# Variants of an antibody Fv against a bacterial polymerase nucleotidyl transferase domain-containing protein

The target is a bacterial polymerase nucleotidyl transferase domain-containing protein: MDRPDPITILRQSEHALRERGVLHAALFGSVARGDNHPGSDIDIMVEIDPDARITVFDYVELKEYISNLFEGPVDVVNRDGLKSYVAPAATADAVYAF

The starting Fv, with heavy (HC) and light (LC) chains each numbered sequentially, is: VH: QVQLQESGPGLVKPSETLSLTCTVSGFSIDDQLLHWVRQAPGKGLEWLGVIIEGVGTNYNTPFTSRLTISVDTSKNQFSLKLSSVTAADTAVYYCARAHIRSLDHWGQGTLVTVSS VL: EIVLTQSPDFQSVTPKEKVTITCRASQSVYTFLHWYQQKPDQSPKLLIKHASTLQSGIPSRFSGSGSGTDFTLTINSLEAEDAATYYCQQSFRSSYTFGQGTKLEIK

In silico complex, binder last:
Amino acid sequence: MDRPDPITILRQSEHALRERGVLHAALFGSVARGDNHPGSDIDIMVEIDPDARITVFDYVELKEYISNLFEGPVDVVNRDGLKSYVAPAATADAVYAF
Amino acid sequence: QVQLQESGPGLVKPSETLSLTCTVSGFSIDDQLLHWVRQAPGKGLEWLGVIIEGVGTNYNTPFTSRLTISVDTSKNQFSLKLSSVTAADTAVYYCARAHIRSLDHWGQGTLVTVSS
Amino acid sequence: EIVLTQSPDFQSVTPKEKVTITCRASQSVYTFLHWYQQKPDQSPKLLIKHASTLQSGIPSRFSGSGSGTDFTLTINSLEAEDAATYYCQQSFRSSYTFGQGTKLEIK
Repeated sequence: MDRPDPITILRQSEHALRERGVLHAALFGSVARGDNHPGSDIDIMVEIDPDARITVFDYVELKEYISNLFEGPVDVVNRDGLKSYVAPAATADAVYAF
Repeated sequence: QVQLQESGPGLVKPSETLSLTCTVSGFSIDDQLLHWVRQAPGKGLEWLGVIIEGVGTNYNTPFTSRLTISVDTSKNQFSLKLSSVTAADTAVYYCARAHIRSLDHWGQGTLVTVSS
Repeated sequence: EIVLTQSPDFQSVTPKEKVTITCRASQSVYTFLHWYQQKPDQSPKLLIKHASTLQSGIPSRFSGSGSGTDFTLTINSLEAEDAATYYCQQSFRSSYTFGQGTKLEIK
């Protein structure tokens, strides 16, 4: 087995992500739909616990942690930072790890 | 192609507020790490602060009482306000975007002179 | 506050020579150290990210090394277009401090 698929990696990382202030994490985009190609970004959406009071620096560390879980390009977005017209598309194909 | 463009008045009087806008094109600023950096004439680069919509801001310590960075995602713009300026605030001001930690795209910079 | 000190402040160099610029951090920044090039009247340009990773589109004569507190930018076989001021920047914690800059001129 070369490596676990992206959703499995996210699910295995739940404890570490929750310690970093993540309430929910999902895979979305082409990888979540199963229509990705070599070189496709792995699109990950996180929902940040407001009670965790994470700073910009904590968020930078979180993006880096998630990016290092995968080989290849990773795009990490904060669900609460998405505009209302973008959020429906992102959530429509999301596969939640937790 | 990502572009950032600073705009605002080139001359500001002492004690007033310096206000600049960065317009981003080729890229949506939703969930982007957006920075301001300045450079006094003949001097080095000075980091001012960072914002990311939905998370917050962090300002370089000397500027925490005078600096406000804000985002207008509907216009794909973010802004700098620096209050109570003096001649020491004369500089070229750059907006920049980070890929996580490194500043991979920069505006052309705009000179702001603080003079009476 | 993390202070970055570059050395030298200024260097006059001959084309085709190897140039080494150092950056020392007042405390460990691990590998969260980046290098920028700024030519006269231009914006800074990212050269090296994370101490040693060459940014896309940057010539391979540029390289970076180091971790912790001691970092090096190397220009292997200097070209005339490399005349510029070079800055290191840390992105580890709190502020994203720049070094004071190293100006390279061509003899």

All structures and binding outcomes described here are computed, and none is measured.

## Trial 1: LC F to W at position 92

With F changed to W at LC position 92, the Fv is predicted to bind on a par with the starting design, which remains the reference, or best design so far. LC F92, in CDR-L3, has no stable contact with the target, and the larger tryptophan only grazes target F57 and E61.

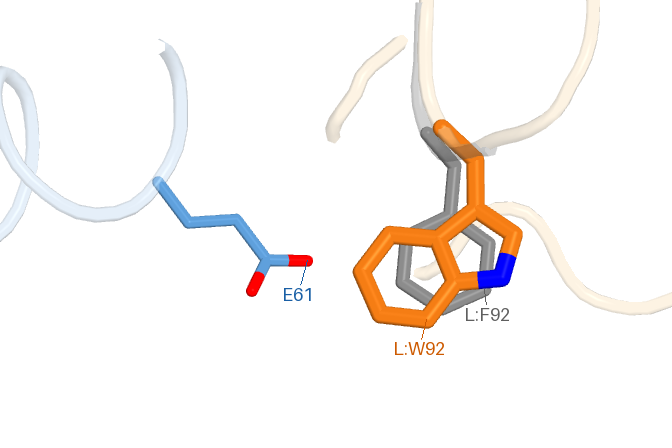
LC F to W at position 92 near target E61, with the old side chain gray, the new one orange and the target blue. Throughout, dashed lines are the polar contacts of just the one model drawn; some don't hold up in repeat predictions, and the text doesn't count them.

## Trial 2: HC L to D at position 33

L to D at HC position 33 brings a steep decline in predicted affinity and is discarded. In the reference, this CDR-H1 leucine rests against target V60, whereas the variant cannot be placed reliably on the target. A likely cause is the cost of burying a charged carboxylate against a nonpolar side chain.

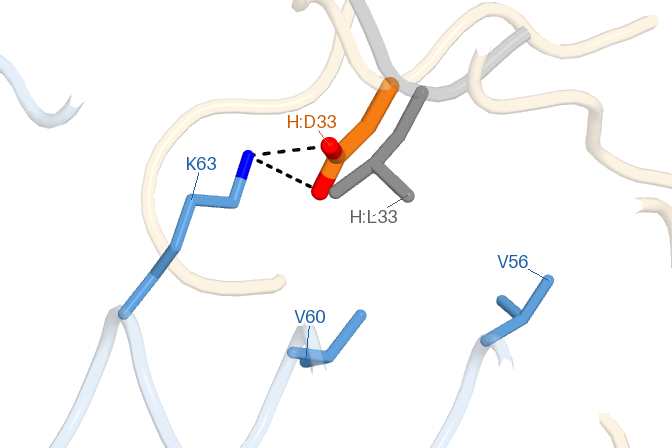
HC L to D at position 33, with target V56, V60 and K63.

## Trial 3: HC D to N at position 31

D to N at HC position 31 is predicted to benefit binding, and the variant becomes the reference. The CDR-H1 aspartate forms a hydrogen bond to target Y59 and a salt bridge with target K63. Asparagine gives up both, but still lies against target V77 and N78, keeps the hydrogen bond to the N78 backbone and adds one to the backbone of target G81. An amide can donate as well as accept hydrogen bonds, which probably suits this stretch of backbone.

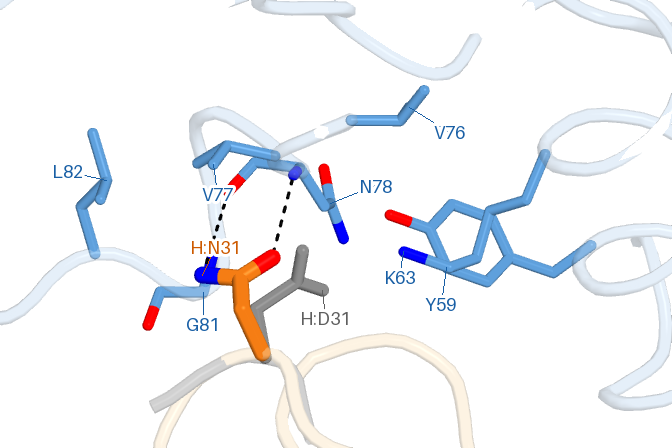
HC D to N at position 31, with target Y59, K63, V77, N78 and G81.

## Trial 4: HC N to S at position 31

The form with N to S at HC position 31 is predicted to perform worse than the reference, so asparagine stays. Serine retains contact with target V77 and the hydrogen bond to the target N78 backbone, but seems too short to bond to target G81. HC L33 also loses touch with target K63. New contacts from HC D30 to target G81 and from HC T73 to target K83 apparently do not compensate.

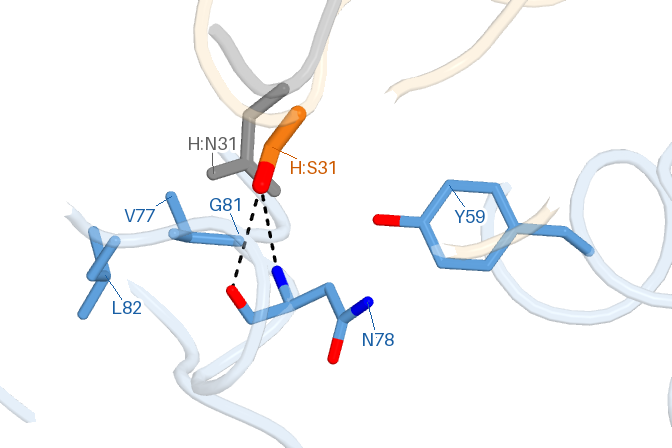
HC N to S at position 31, with target V77, N78 and G81.

## Trial 5: HC N to E at position 58 and L to F at position 103

Together, N to E at HC position 58 and L to F at HC position 103 improve predicted affinity, and both enter the reference. In CDR-H2, HC N58 touches target F57, while the longer glutamate lies across target V56 as well. Neither residue at position 103, in CDR-H3, engages the target consistently. The wider reach at position 58 is a plausible explanation, but the edits are not tested separately.

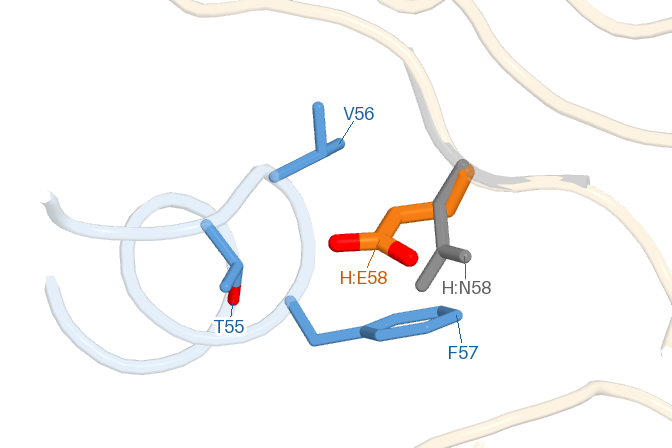
HC N to E at position 58, with target T55, V56 and F57.

## Trial 6: HC N to S at position 31 and G to W at position 56

Combining N to S at HC position 31 with G to W at HC position 56 is predicted to be highly detrimental, and neither is kept. In the reference, HC N31 bonds to the backbone of target N78 and G81, and HC G56 in CDR-H2 brushes target V56. The variant has no dependable binding geometry. Serine is already unfavorable alone, and tryptophan may add crowding or distort a loop that needs glycine's flexibility.

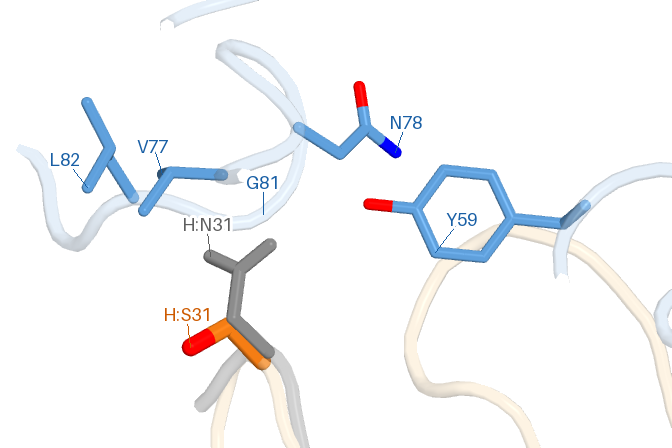
HC N to S at position 31, laid onto the earlier design's pose, with target V77, N78 and G81.

## Trial 7: LC R to W at position 93 and S to N at position 94

The form carrying R to W at LC position 93 and S to N at LC position 94 is predicted to bind much like the reference, which stands. LC R93 forms a salt bridge with target E61 in the starting design, but only skims E61 and F57 in the present reference. Tryptophan keeps a light touch on target F57, and asparagine sits against that ring more fully than serine does, with no evident net gain for CDR-L3.

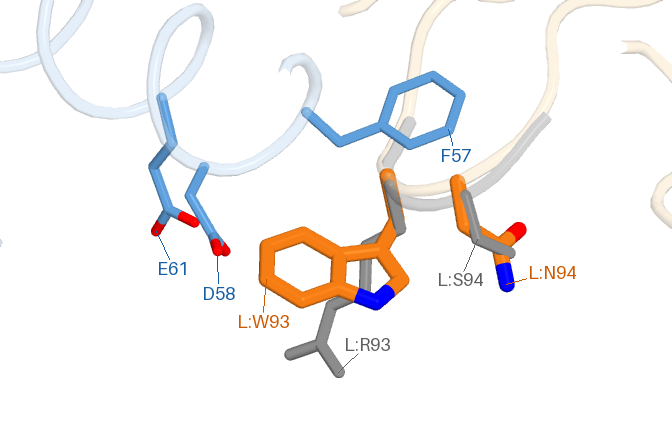
LC R to W at position 93 and S to N at position 94, with target F57, D58 and E61.

## Trial 8: LC R to K at position 93

R to K at LC position 93 leaves predicted affinity about level and is not adopted. Lysine preserves the positive charge and the faint contact with target F57, but no longer reaches target E61. That marginal contact appears to contribute little.

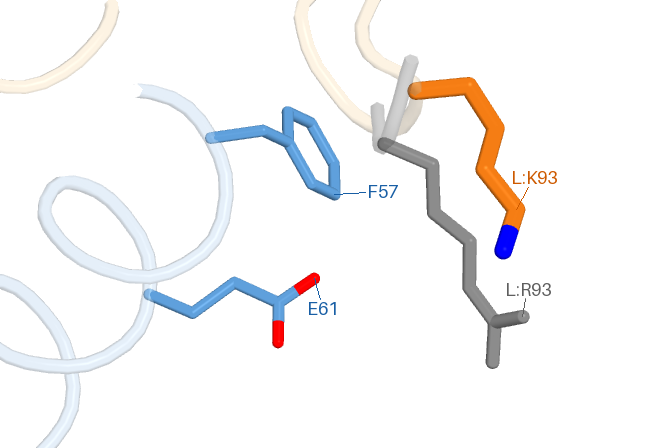
LC R to K at position 93, with target F57 and E61.

## Trial 9: HC E to L at position 58 and I to F at position 100

Applied together, E to L at HC position 58 and I to F at HC position 100 are predicted to harm binding severely, and both are dropped. In the reference, HC E58 covers target V56 and F57, while HC I100 in CDR-H3 fits against K63 and E64 on a target helix. The variant's placement is too uncertain to show which edit is responsible. Either the lost carboxylate or the bulkier ring could matter.

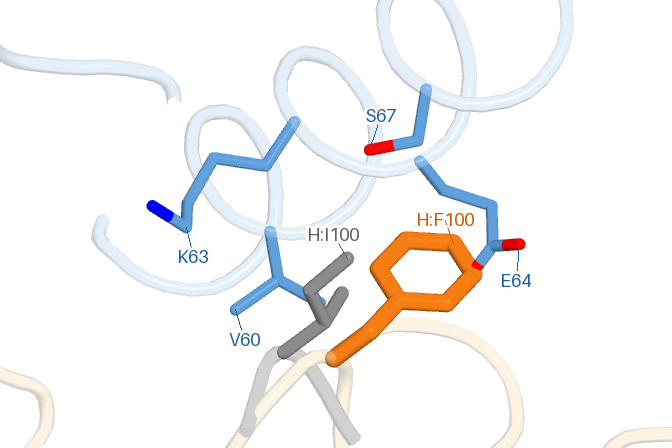
HC I to F at position 100, laid onto the earlier design's pose, with target V60, K63, E64 and S67.

## Trial 10: HC I to D at position 52

With I changed to D at HC position 52, modelled binding is on a par with the reference, which keeps isoleucine. This CDR-H2 residue contacts target V56 and Y59, and aspartate retains only Y59. The contacts do not explain why a new charge and reduced hydrophobic packing cost so little.

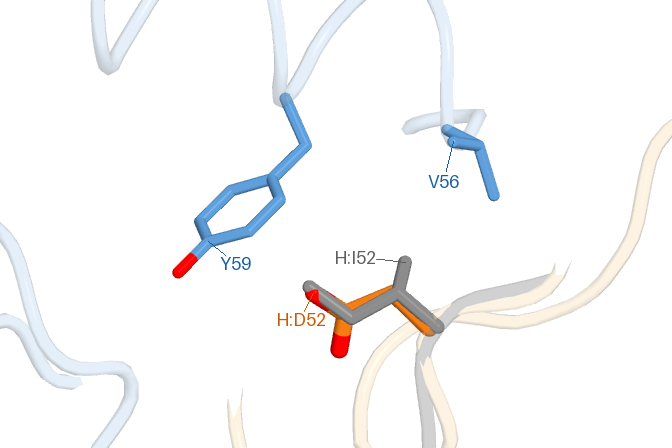
HC I to D at position 52, with target V56 and Y59.

## Trial 11: HC L to Y at position 33

L to Y at HC position 33 causes a large fall in predicted affinity and is rejected. The reference leucine nestles against target V60 and K63, but no convincing bound arrangement emerges with tyrosine. Its ring and hydroxyl may be too large or too polar for the space.

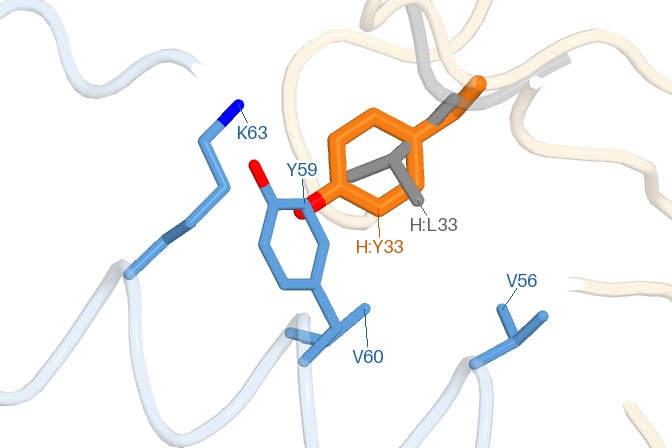
HC L to Y at position 33, with target V56, Y59, V60 and K63.

## Trial 12: HC L to N at position 33

L to N at HC position 33 is predicted to be strongly detrimental, so leucine remains. Asparagine replaces the packing against target V60 and K63 with a hydrogen bond to K63. The HC N31 backbone also gains a bond to that lysine, while framework residue HC W47 loses contact with target F57. Because asparagine is close to leucine in size, the variants at this position together suggest a need for nonpolar character as well as fit.

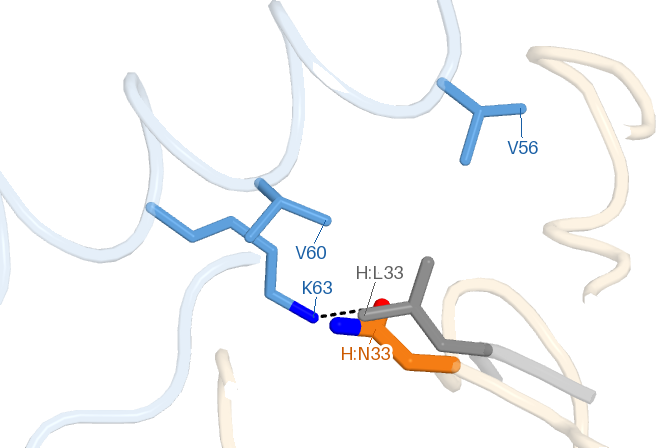
HC L to N at position 33, with target V56, V60 and K63.

## Trial 13: HC V to L at position 50 and I to Y at position 52

The form with V to L at HC position 50 and I to Y at HC position 52 is predicted to perform far worse than the reference and is set aside. Leucine keeps valine's contact with target V56 and extends to target F57. Tyrosine rests on target Y59 and hydrogen-bonds to it, but loses isoleucine's contact with target V56. These contacts hardly account for so large a decline, though enlarging both CDR-H2 residues may strain the fit.

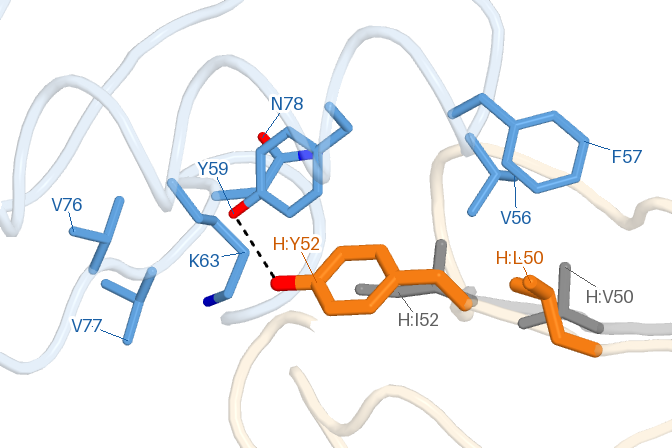
HC V to L at position 50 and I to Y at position 52, with target V56, F57 and Y59.

## Trial 14: LC S to I at position 95

S to I at LC position 95 produces no clear departure in predicted affinity, and the reference is unchanged. Both side chains make only glancing contact with target F57, so the extra hydrophobic surface in CDR-L3 seems to go unused. HC D30 loses its contact with target K83 without an apparent penalty.

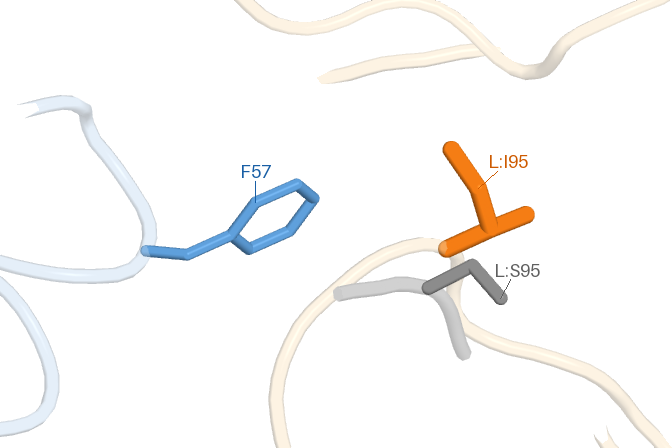
LC S to I at position 95, with target F57.

## Trial 15: HC E to I at position 58

On its own, E to I at HC position 58 is predicted to damage binding greatly, and glutamate is retained. The reference residue lies over target V56 and F57, whereas the variant finds no well-defined position on the target. Although those neighbors are hydrophobic, the site may need a side chain that packs with its stem and presents a polar tip to solvent. This would fit the tolerance of asparagine and glutamate, as well as the decline of the leucine-containing pair.

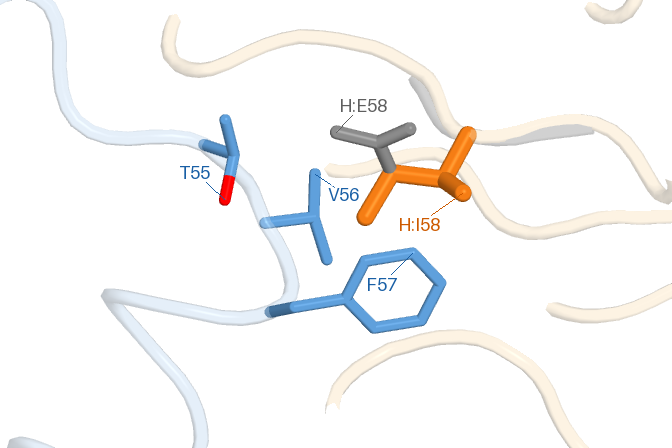
HC E to I at position 58, laid onto the earlier design's pose, with target T55, V56 and F57.

## Trial 16: LC R to N at position 93

The form with R to N at LC position 93 is expected to bind about as well as the reference and does not replace it. Asparagine grazes target F57 and loses arginine's slight contact with target E61. Charged, aromatic and neutral polar residues all appear acceptable here, as befits the edge of an interface.

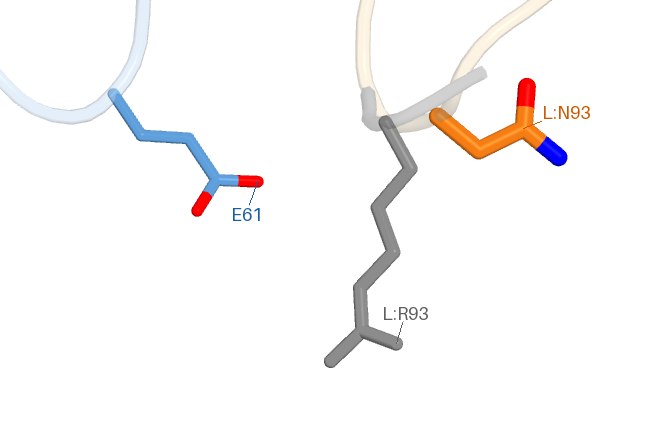
LC R to N at position 93, with target E61.

## Trial 17: HC S to E at position 28 and LC Y to S at position 30

S to E at HC position 28, paired with Y to S at LC position 30, raises predicted affinity, and both edits are carried forward. In CDR-H1, serine scarcely reaches K83 on a target loop, whereas the longer, negatively charged glutamate forms a salt bridge with it. LC position 30, in CDR-L1, has no persistent target contact before or after. The salt bridge is the more visible explanation, although its contribution is not isolated.

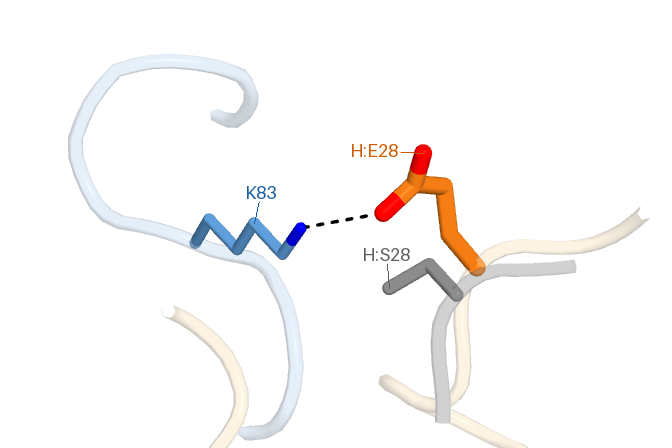
HC S to E at position 28, with target K83.

## The resulting design

The best design overall comes from trial 17. Its HC carries S to E at position 28, D to N at position 31, N to E at position 58 and L to F at position 103, and its LC carries Y to S at position 30. It is predicted to bind far better than the starting design, with a confidently modelled interface.

Its sequence is: VH: QVQLQESGPGLVKPSETLSLTCTVSGFEIDNQLLHWVRQAPGKGLEWLGVIIEGVGTEYNTPFTSRLTISVDTSKNQFSLKLSSVTAADTAVYYCARAHIRSFDHWGQGTLVTVSS VL: EIVLTQSPDFQSVTPKEKVTITCRASQSVSTFLHWYQQKPDQSPKLLIKHASTLQSGIPSRFSGSGSGTDFTLTINSLEAEDAATYYCQQSFRSSYTFGQGTKLEIK

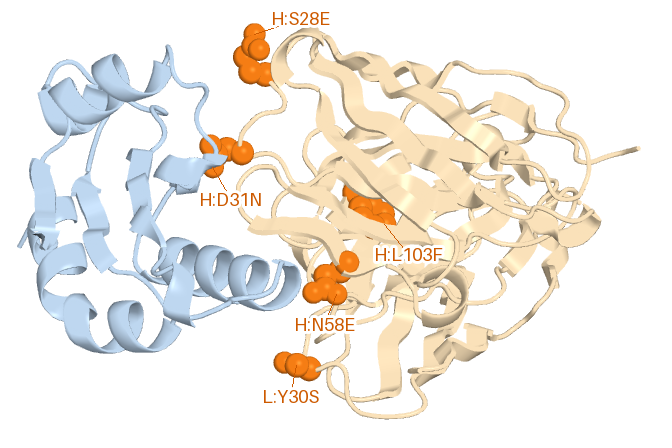
The whole final complex, with the target pale blue, the binder pale orange and side chains that differ from the start as orange spheres.

## What the predictions favor

The predictions favor an interface carried mainly by the HC, with close packing over the helical patch of target V56, F57, Y59 and V60. HC L33, W47, V50, I52, V55 and E58 cover this patch, joined by LC S94 and Y96. HC position 33 favors a medium-sized aliphatic side chain, leucine, while HC position 58 favors a polar-tipped one such as glutamate.

Polar partners surround the patch. Asparagine at HC position 31, the only gain shown by a single edit, bonds to the backbone of target N78 and G81. HC E28 pairs with target K83, and HC R101 with target E64, which HC I100 and LC F32 also contact. The edits tried at LC positions 92 to 95 make little predicted difference.

The predictions argue against charged, polar or bulky residues at HC position 33, serine at HC position 31 and branched hydrophobic residues at HC position 58. Larger side chains at HC positions 50, 52, 56 and 100 also warrant caution, although that evidence comes only from paired edits.